Substitutions in a nanobody directed at a bacterial DUF469 family protein

A surface where a helix lies beside a β-strand poses a mixed chemical problem. The helix presents charged and nonpolar side chains close together, while the strand offers backbone groups that need precisely placed hydrogen-bond partners. The target here, a bacterial DUF469 family protein or possibly one domain of it, has such a site, and the binder is a nanobody. Both the complexes and the binding outcomes described below are computed, not measured.

Target sequence: MKKRLRKKKHTGEYKEFGVSFAIKRNTKDKFDTFLDDFLEQAVEANNCYCGGGGKEEKFEGFIELGRLSSQPENALKRIIHWLGYRSDVEKYIFGEIVDAWYGPHDDIDL

Starting nanobody: DVQLQASGGGSVQAGGSLRLSCVASQNIFRNYVMGWYRQVPGSQRERVALILDGYTSYAGSVEGRFTISRDNAKNSIYLQMNNLKPEDSAVYYCRASGEESYWGQGTQVTVSS

Predicted structure:
């Protein structure tokens, strides 16, 4: 497969990685503040991007960890460490790192 | 189910050292953050130090004096506490958090002036 097509299809060296997650908070309060902090301090600070939804005690979704050159395992570990630091996080689960475009994108629950 | 056993507390003069140990009853699954917390009566439990693989963090009040470490072969984490101060006196708890949250029983640390 030629380089231009690999880049267009996100394969080979242009493959992108991601991970499903679910987070349980120990409080119903200040969900929007938690979300802003998580997106800014854990996700975007590690050059990742996140989609998902939640409210009150629960937040779940998928994090794009980037290409292999962005060291997705290291980025994930930094995000997890950030969650362990939060006093308002009770528990969390992360799935396997997968191909962000082609999956699999398994459901993941706490 | 994981059980955590903390030990190593005791009484020491200011400026002294102690080493806390926490042993898990089985291997902790991947992506669990382990750490030490402390509590004085009438206050909330406060974070002291956390570890995930090679990533560590410390409360500002203990940075440079305390060191968290992990020995995967022994399913254990440690807290080396140097240059202890009376304000470090507390019950110290170990924690493992991930898919579940596990707490050890406390171990008392008392630092005399």

Residues are numbered sequentially along each chain, not by an antibody scheme. Initially, the binder's CDR1 and CDR2 lie against the target helix spanning E73 to Y85, and its framework residue R47 hydrogen-bonds to the target's Y85. CDR3 pairs through its backbone with Y92 in the target strand. Each variant is made from the incumbent, the best design so far, and compared with it.

With L50→M in CDR2, the binder's hold on the target is predicted to loosen. L50 rests against the target's Y85, whereas the methionine variant cannot be placed reliably. A branched leucine may fit beside this ring better than a longer, more flexible chain. The starting design remains the incumbent.

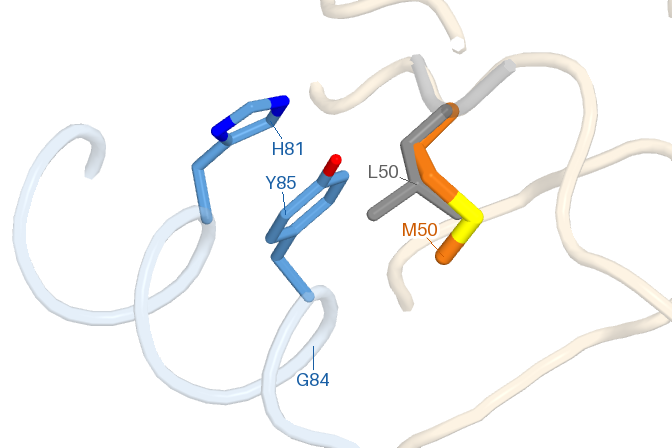
L50→M near target H81, G84 and Y85, with the old side chain gray, the new one orange and target residues blue. Dashes in these pictures mark polar contacts in a single prediction; the discussion ignores those that don't recur across predictions.

Together, R30→N in CDR1 and Y55→T in CDR2 greatly weaken predicted binding. R30 forms a salt bridge with the target's E96, and Y55 covers its K77, R78 and H81. The variant, which has no dependable pose, gives up both a charge and a broad contact surface, so neither substitution can be blamed alone. Both are discarded.

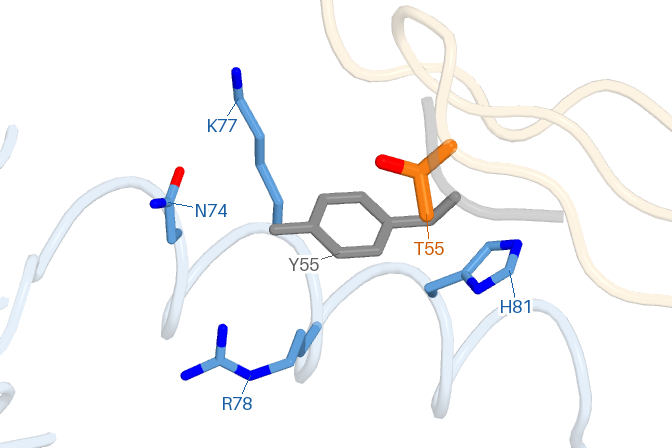
Y55→T with target N74, K77, R78 and H81.

Set against the incumbent, the N31→Q variant is expected to bind more weakly. In CDR1, N31 hydrogen-bonds to the target's K77, touches I80 and makes a backbone hydrogen bond to Y92. Glutamine keeps only the backbone bond, perhaps because its extra methylene carries the amide out of position. Asparagine stays.

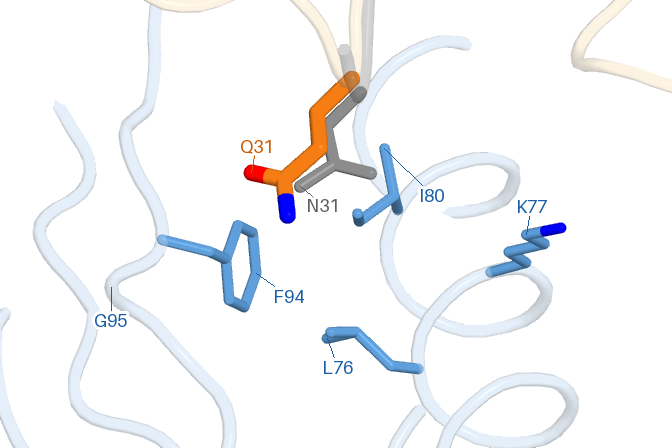
N31→Q among target L76, K77, I80 and F94.

For L52→N in CDR2, the prediction is of greatly weakened binding. L52 lies against the target's K77, I80 and H81, and with asparagine the complex becomes uncertain. Although similar in size, an amide is probably a poor replacement for hydrocarbon against isoleucine and the aliphatic stem of lysine. Leucine is retained.

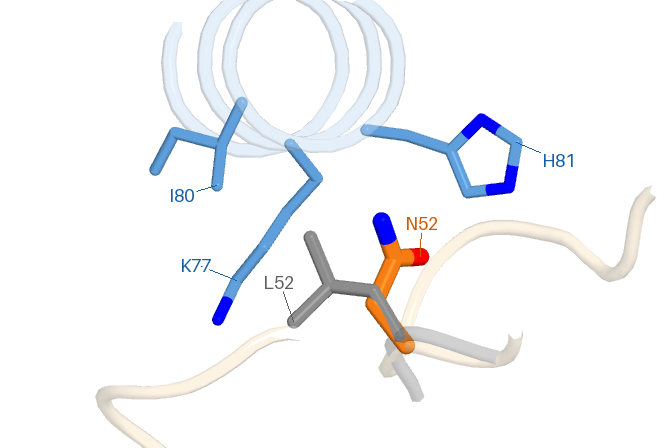
L52→N with target K77, I80 and H81, the variant laid onto the earlier design's pose.

After G98→V in CDR3, computed affinity falls below that of the incumbent. G98 pairs backbone to backbone with the target's Y92, but the valine variant adopts a different pose, with a backbone hydrogen bond to the target's R86 instead. The original pairing may need the small size or conformational freedom of glycine, which is kept.

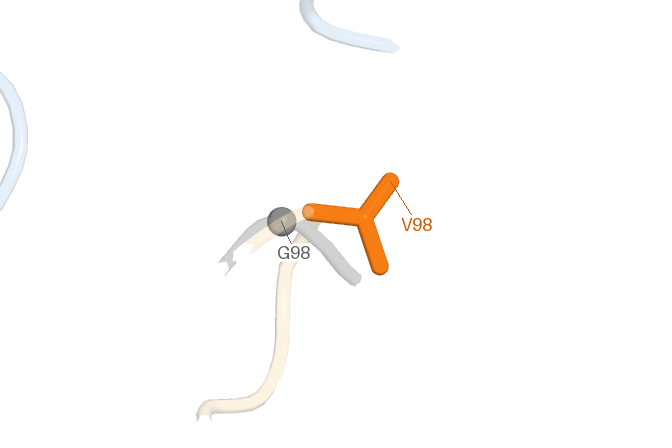
G98→V, with the old binder laid onto the new pose and no target residue close enough to be drawn.

The N31→Y form of the binder is predicted to grip the target more tightly. Tyrosine gives up the hydrogen bond to the target's K77 but forms one to E73, lies against E73, L76, K77 and I80, and preserves the backbone bond to Y92. Its ring appears to supply a broad nonpolar face that neither amide offers, while its hydroxyl can reach the carboxylate. This variant becomes the incumbent.

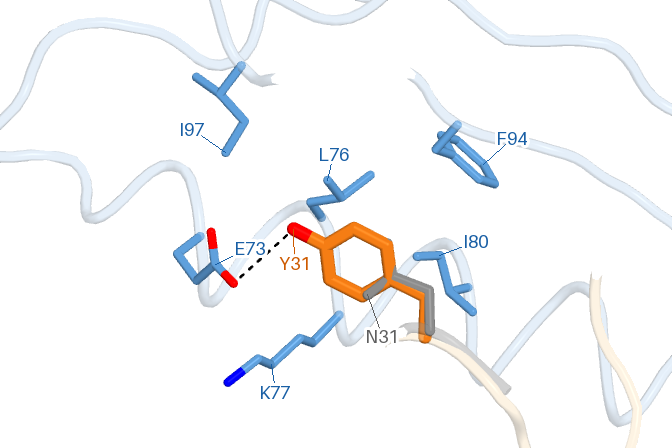
N31→Y among target E73, L76, K77, I80 and F94.

With Y31→K, the modelled hold loosens sharply. The contacts of Y31 with the target's E73, L76, K77, I80 and Y92 give way to an unresolved pose. Lysine might in principle pair with E73, but it lacks the flat ring and would bring positive charge near the target's K77. Tyrosine remains.

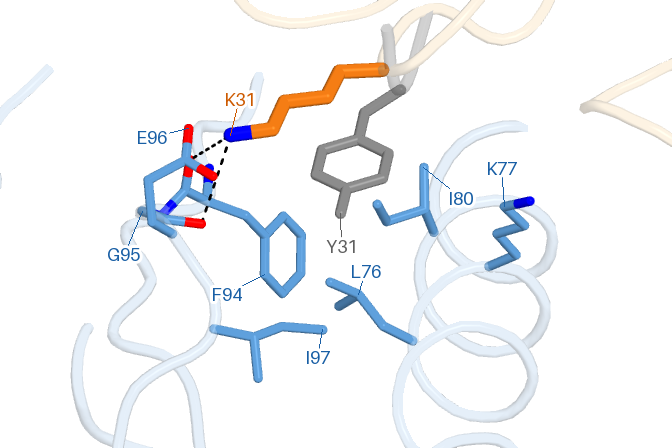
Y31→K near target L76, K77, I80 and F94.

R30→D severely weakens binding in the prediction. The salt bridge to the target's E96 disappears, and aspartate finds no lasting partner. The neighboring Y31 also loses its hydrogen bond to the target's E73 and its contact with L76. A negative charge near these glutamates plausibly unsettles the loop, and the earlier variant containing R30→N is consistent with a need for positive charge here. Arginine is kept.

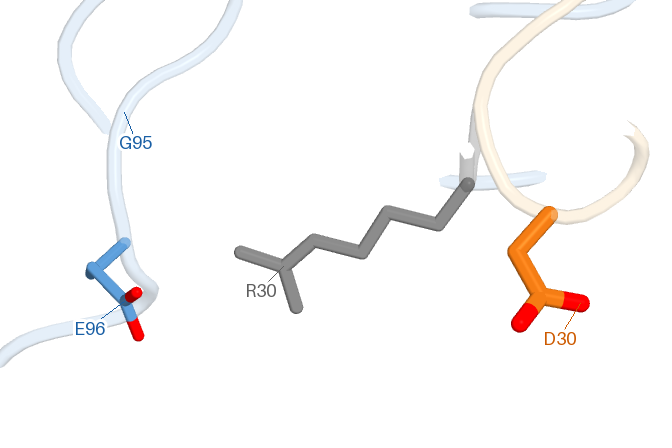
R30→D beside target G95 and E96.

The E100→T variant and the incumbent are predicted to bind about equally. In the incumbent, this CDR3 glutamate only grazes the target's K91, and threonine makes no persistent contact. The binder's R47 also loses a hydrogen bond to the target's Y85, at no evident cost. Position 100 seems to contribute little, and the incumbent stands.

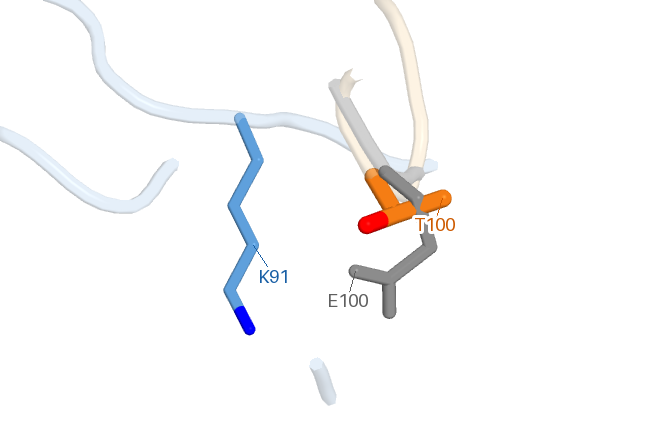
E100→T beside target K91.

For Y32→D in CDR1, the computed result is a large loss of affinity. Both residues make only marginal contact with the target's Y92, so direct contacts do not explain the change. The adjacent Y31 does lose its hydrogen bond to the target's E73, suggesting that Y32 helps to shape the loop. The substitution is dropped.

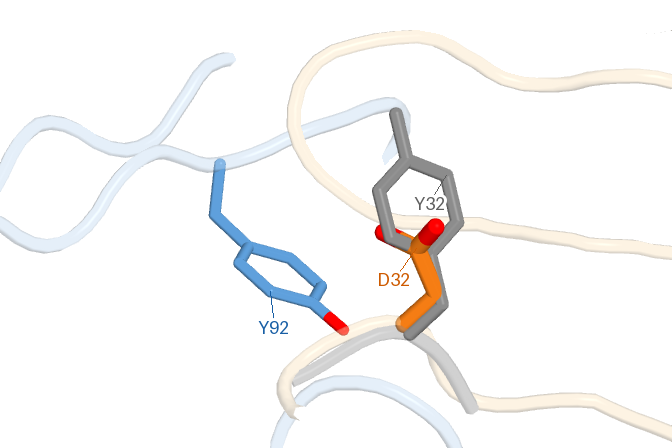
Y32→D near target Y92.

With E99→M in CDR3, predicted affinity drops far below the incumbent's. E99 pairs its backbone with the target's Y92 and leans against I93, whereas the variant has no well-defined placement. Methionine could in principle do both, so these contacts leave the result unexplained. Glutamate is retained.

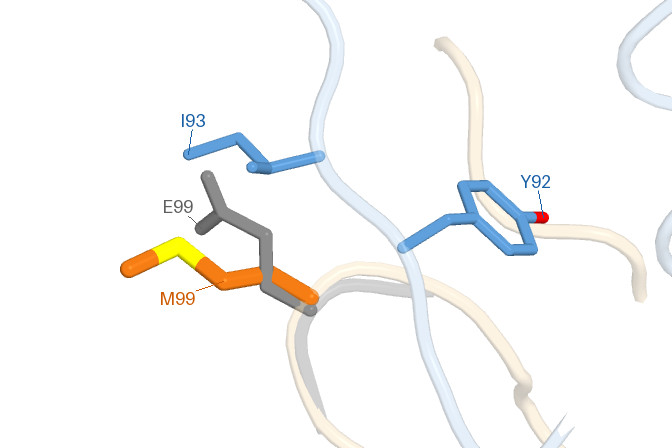
E99→M with target Y92 and I93.

The form carrying both Y31→V and Y55→L is expected to grip less tightly. Valine forfeits the tyrosine's contacts with the target helix and only brushes the target's Y92, while L55 still meets the target's K77, R78 and H81. The contacts point to position 31 as the cause, but the effects are not separated. Neither substitution is carried forward.

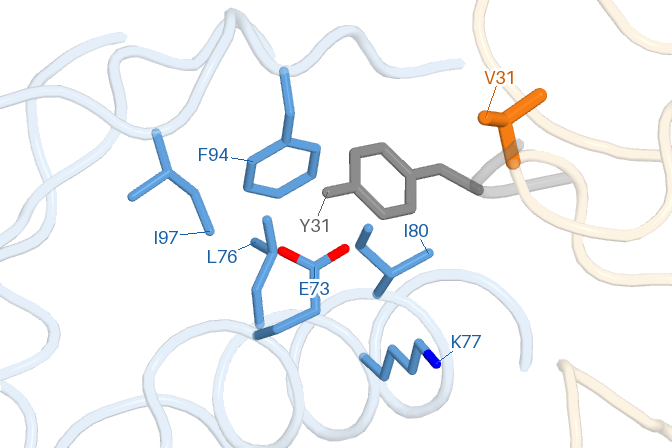
Y31→V among target E73, L76, K77 and I80.

Provided Y55→I is present, the binder's hold is predicted to tighten. Isoleucine meets the same target residues as tyrosine, namely K77, R78 and H81, so the contacts alone do not account for the gain. A compact hydrocarbon may fit their stems and ring more closely; threonine and leucine, seen only alongside other substitutions, do not test this idea. The new incumbent carries Y31 and I55.

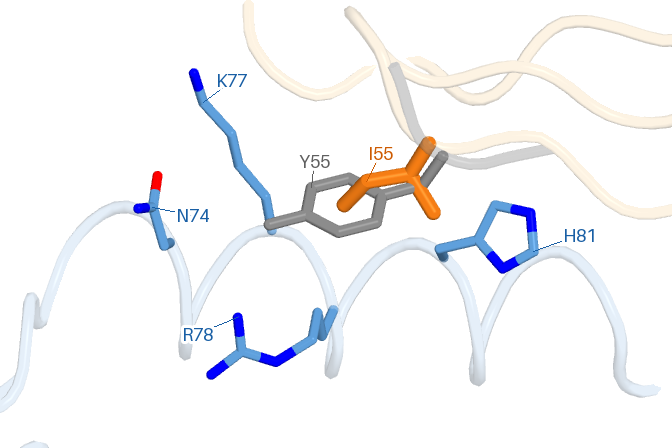
Y55→I with target N74, K77, R78 and H81.

Y31→I greatly weakens modelled binding. The hydrogen bond to the target's E73 and the contacts with L76, K77 and I80 vanish, leaving a faint touch on Y92. Elsewhere, the binder's R30 loses a salt bridge that it makes with the target's E73 in this incumbent, and R47 loses a hydrogen bond to the target's Y85. As the valine variant also suggests, nonpolar character seems insufficient without the reach and hydroxyl of tyrosine, which stays.

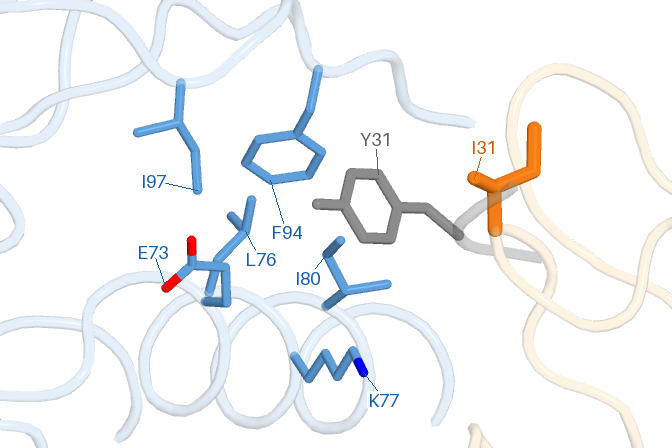
Y31→I among target E73, L76, K77 and I80.

Compared with the incumbent, the L52→K variant is predicted to bind far more weakly. The leucine's fit against the target's K77, I80 and H81 is replaced by an uncertain pose. Lysine would put a positive charge beside the target's K77, and together with the asparagine result this implies a preference for a nonpolar side chain. L52 is kept.

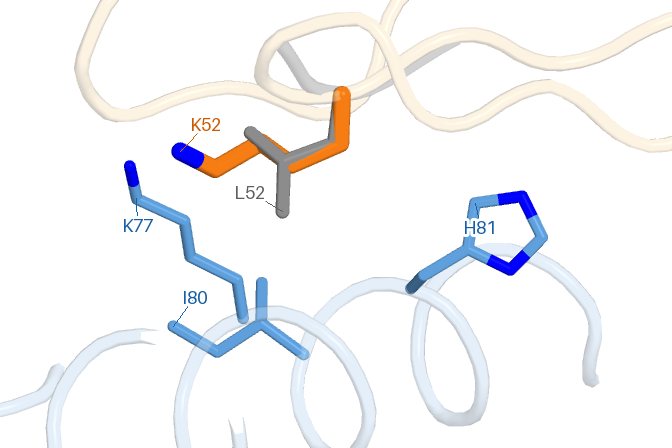
L52→K with target K77, I80 and H81, the variant laid onto the earlier design's pose.

For S97→Q with S101→N, both in CDR3, the prediction is of improved binding. Q97 keeps the serine's backbone hydrogen bond to the target's Y92, lies against that residue, and adds hydrogen bonds to the backbone of V89 and E90. N101 bonds to the backbone of the target's E90, which serine scarcely reaches. The longer amides seem to outweigh the loss of a salt bridge between the binder's E100 and the target's K91, although neither can be credited alone. Both are carried forward.

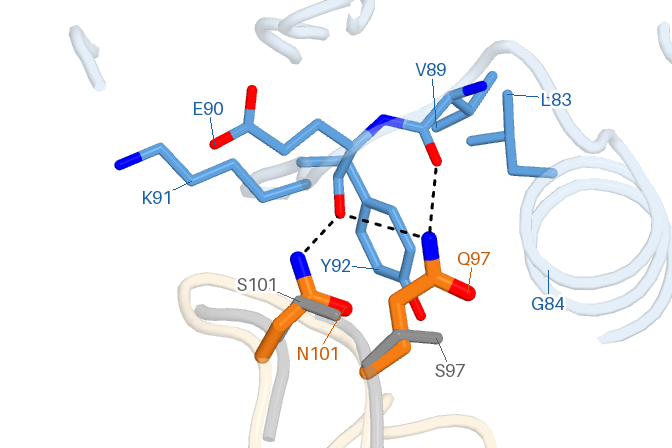
S97→Q and S101→N near target V89, E90, K91 and Y92.

The best design overall therefore combines N31→Y, Y55→I, S97→Q and S101→N. It is predicted to bind far better than the starting nanobody, and its interface is modelled with confidence.

Final nanobody: DVQLQASGGGSVQAGGSLRLSCVASQNIFRYYVMGWYRQVPGSQRERVALILDGITSYAGSVEGRFTISRDNAKNSIYLQMNNLKPEDSAVYYCRAQGEENYWGQGTQVTVSS

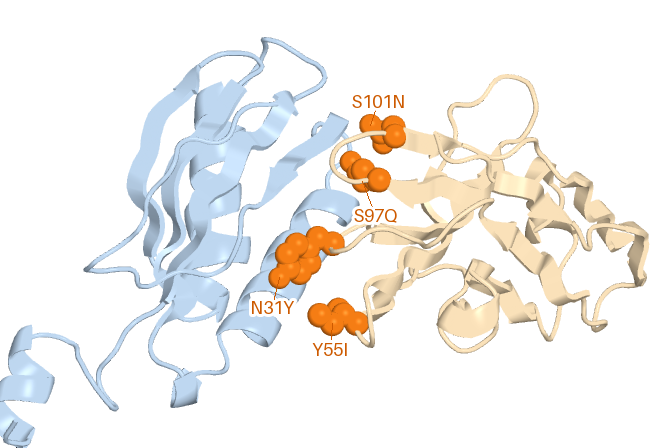
The final complex, with the target pale blue, the binder pale orange and the side chains that differ from the start as orange spheres.

Against the target helix, the predictions favor tyrosine at binder position 31, spanning the target's E73, L76 and I80, and arginine at 30, pairing with the target's E73 and E96. Tyrosine at 32 appears to support this loop. In CDR2 they favor branched hydrocarbons: leucine at 50 against the target's G84 and Y85, leucine at 52 against K77, I80 and H81, and isoleucine at 55 against K77, R78 and H81. The binder's V33, R47, D53 and S57 also contact this helix, but are never varied.

Along the target strand, the predictions favor keeping the binder's G98 and E99 paired with the target's Y92, and placing glutamine at 97 and asparagine at 101, taken together, to meet the target backbone at V89 and E90. Position 100 tolerates threonine. They disfavor aspartate at 30 or 32, amide, basic or β-branched side chains in place of Y31, polar or charged residues at 52, valine at 98, and methionine at 50 or 99.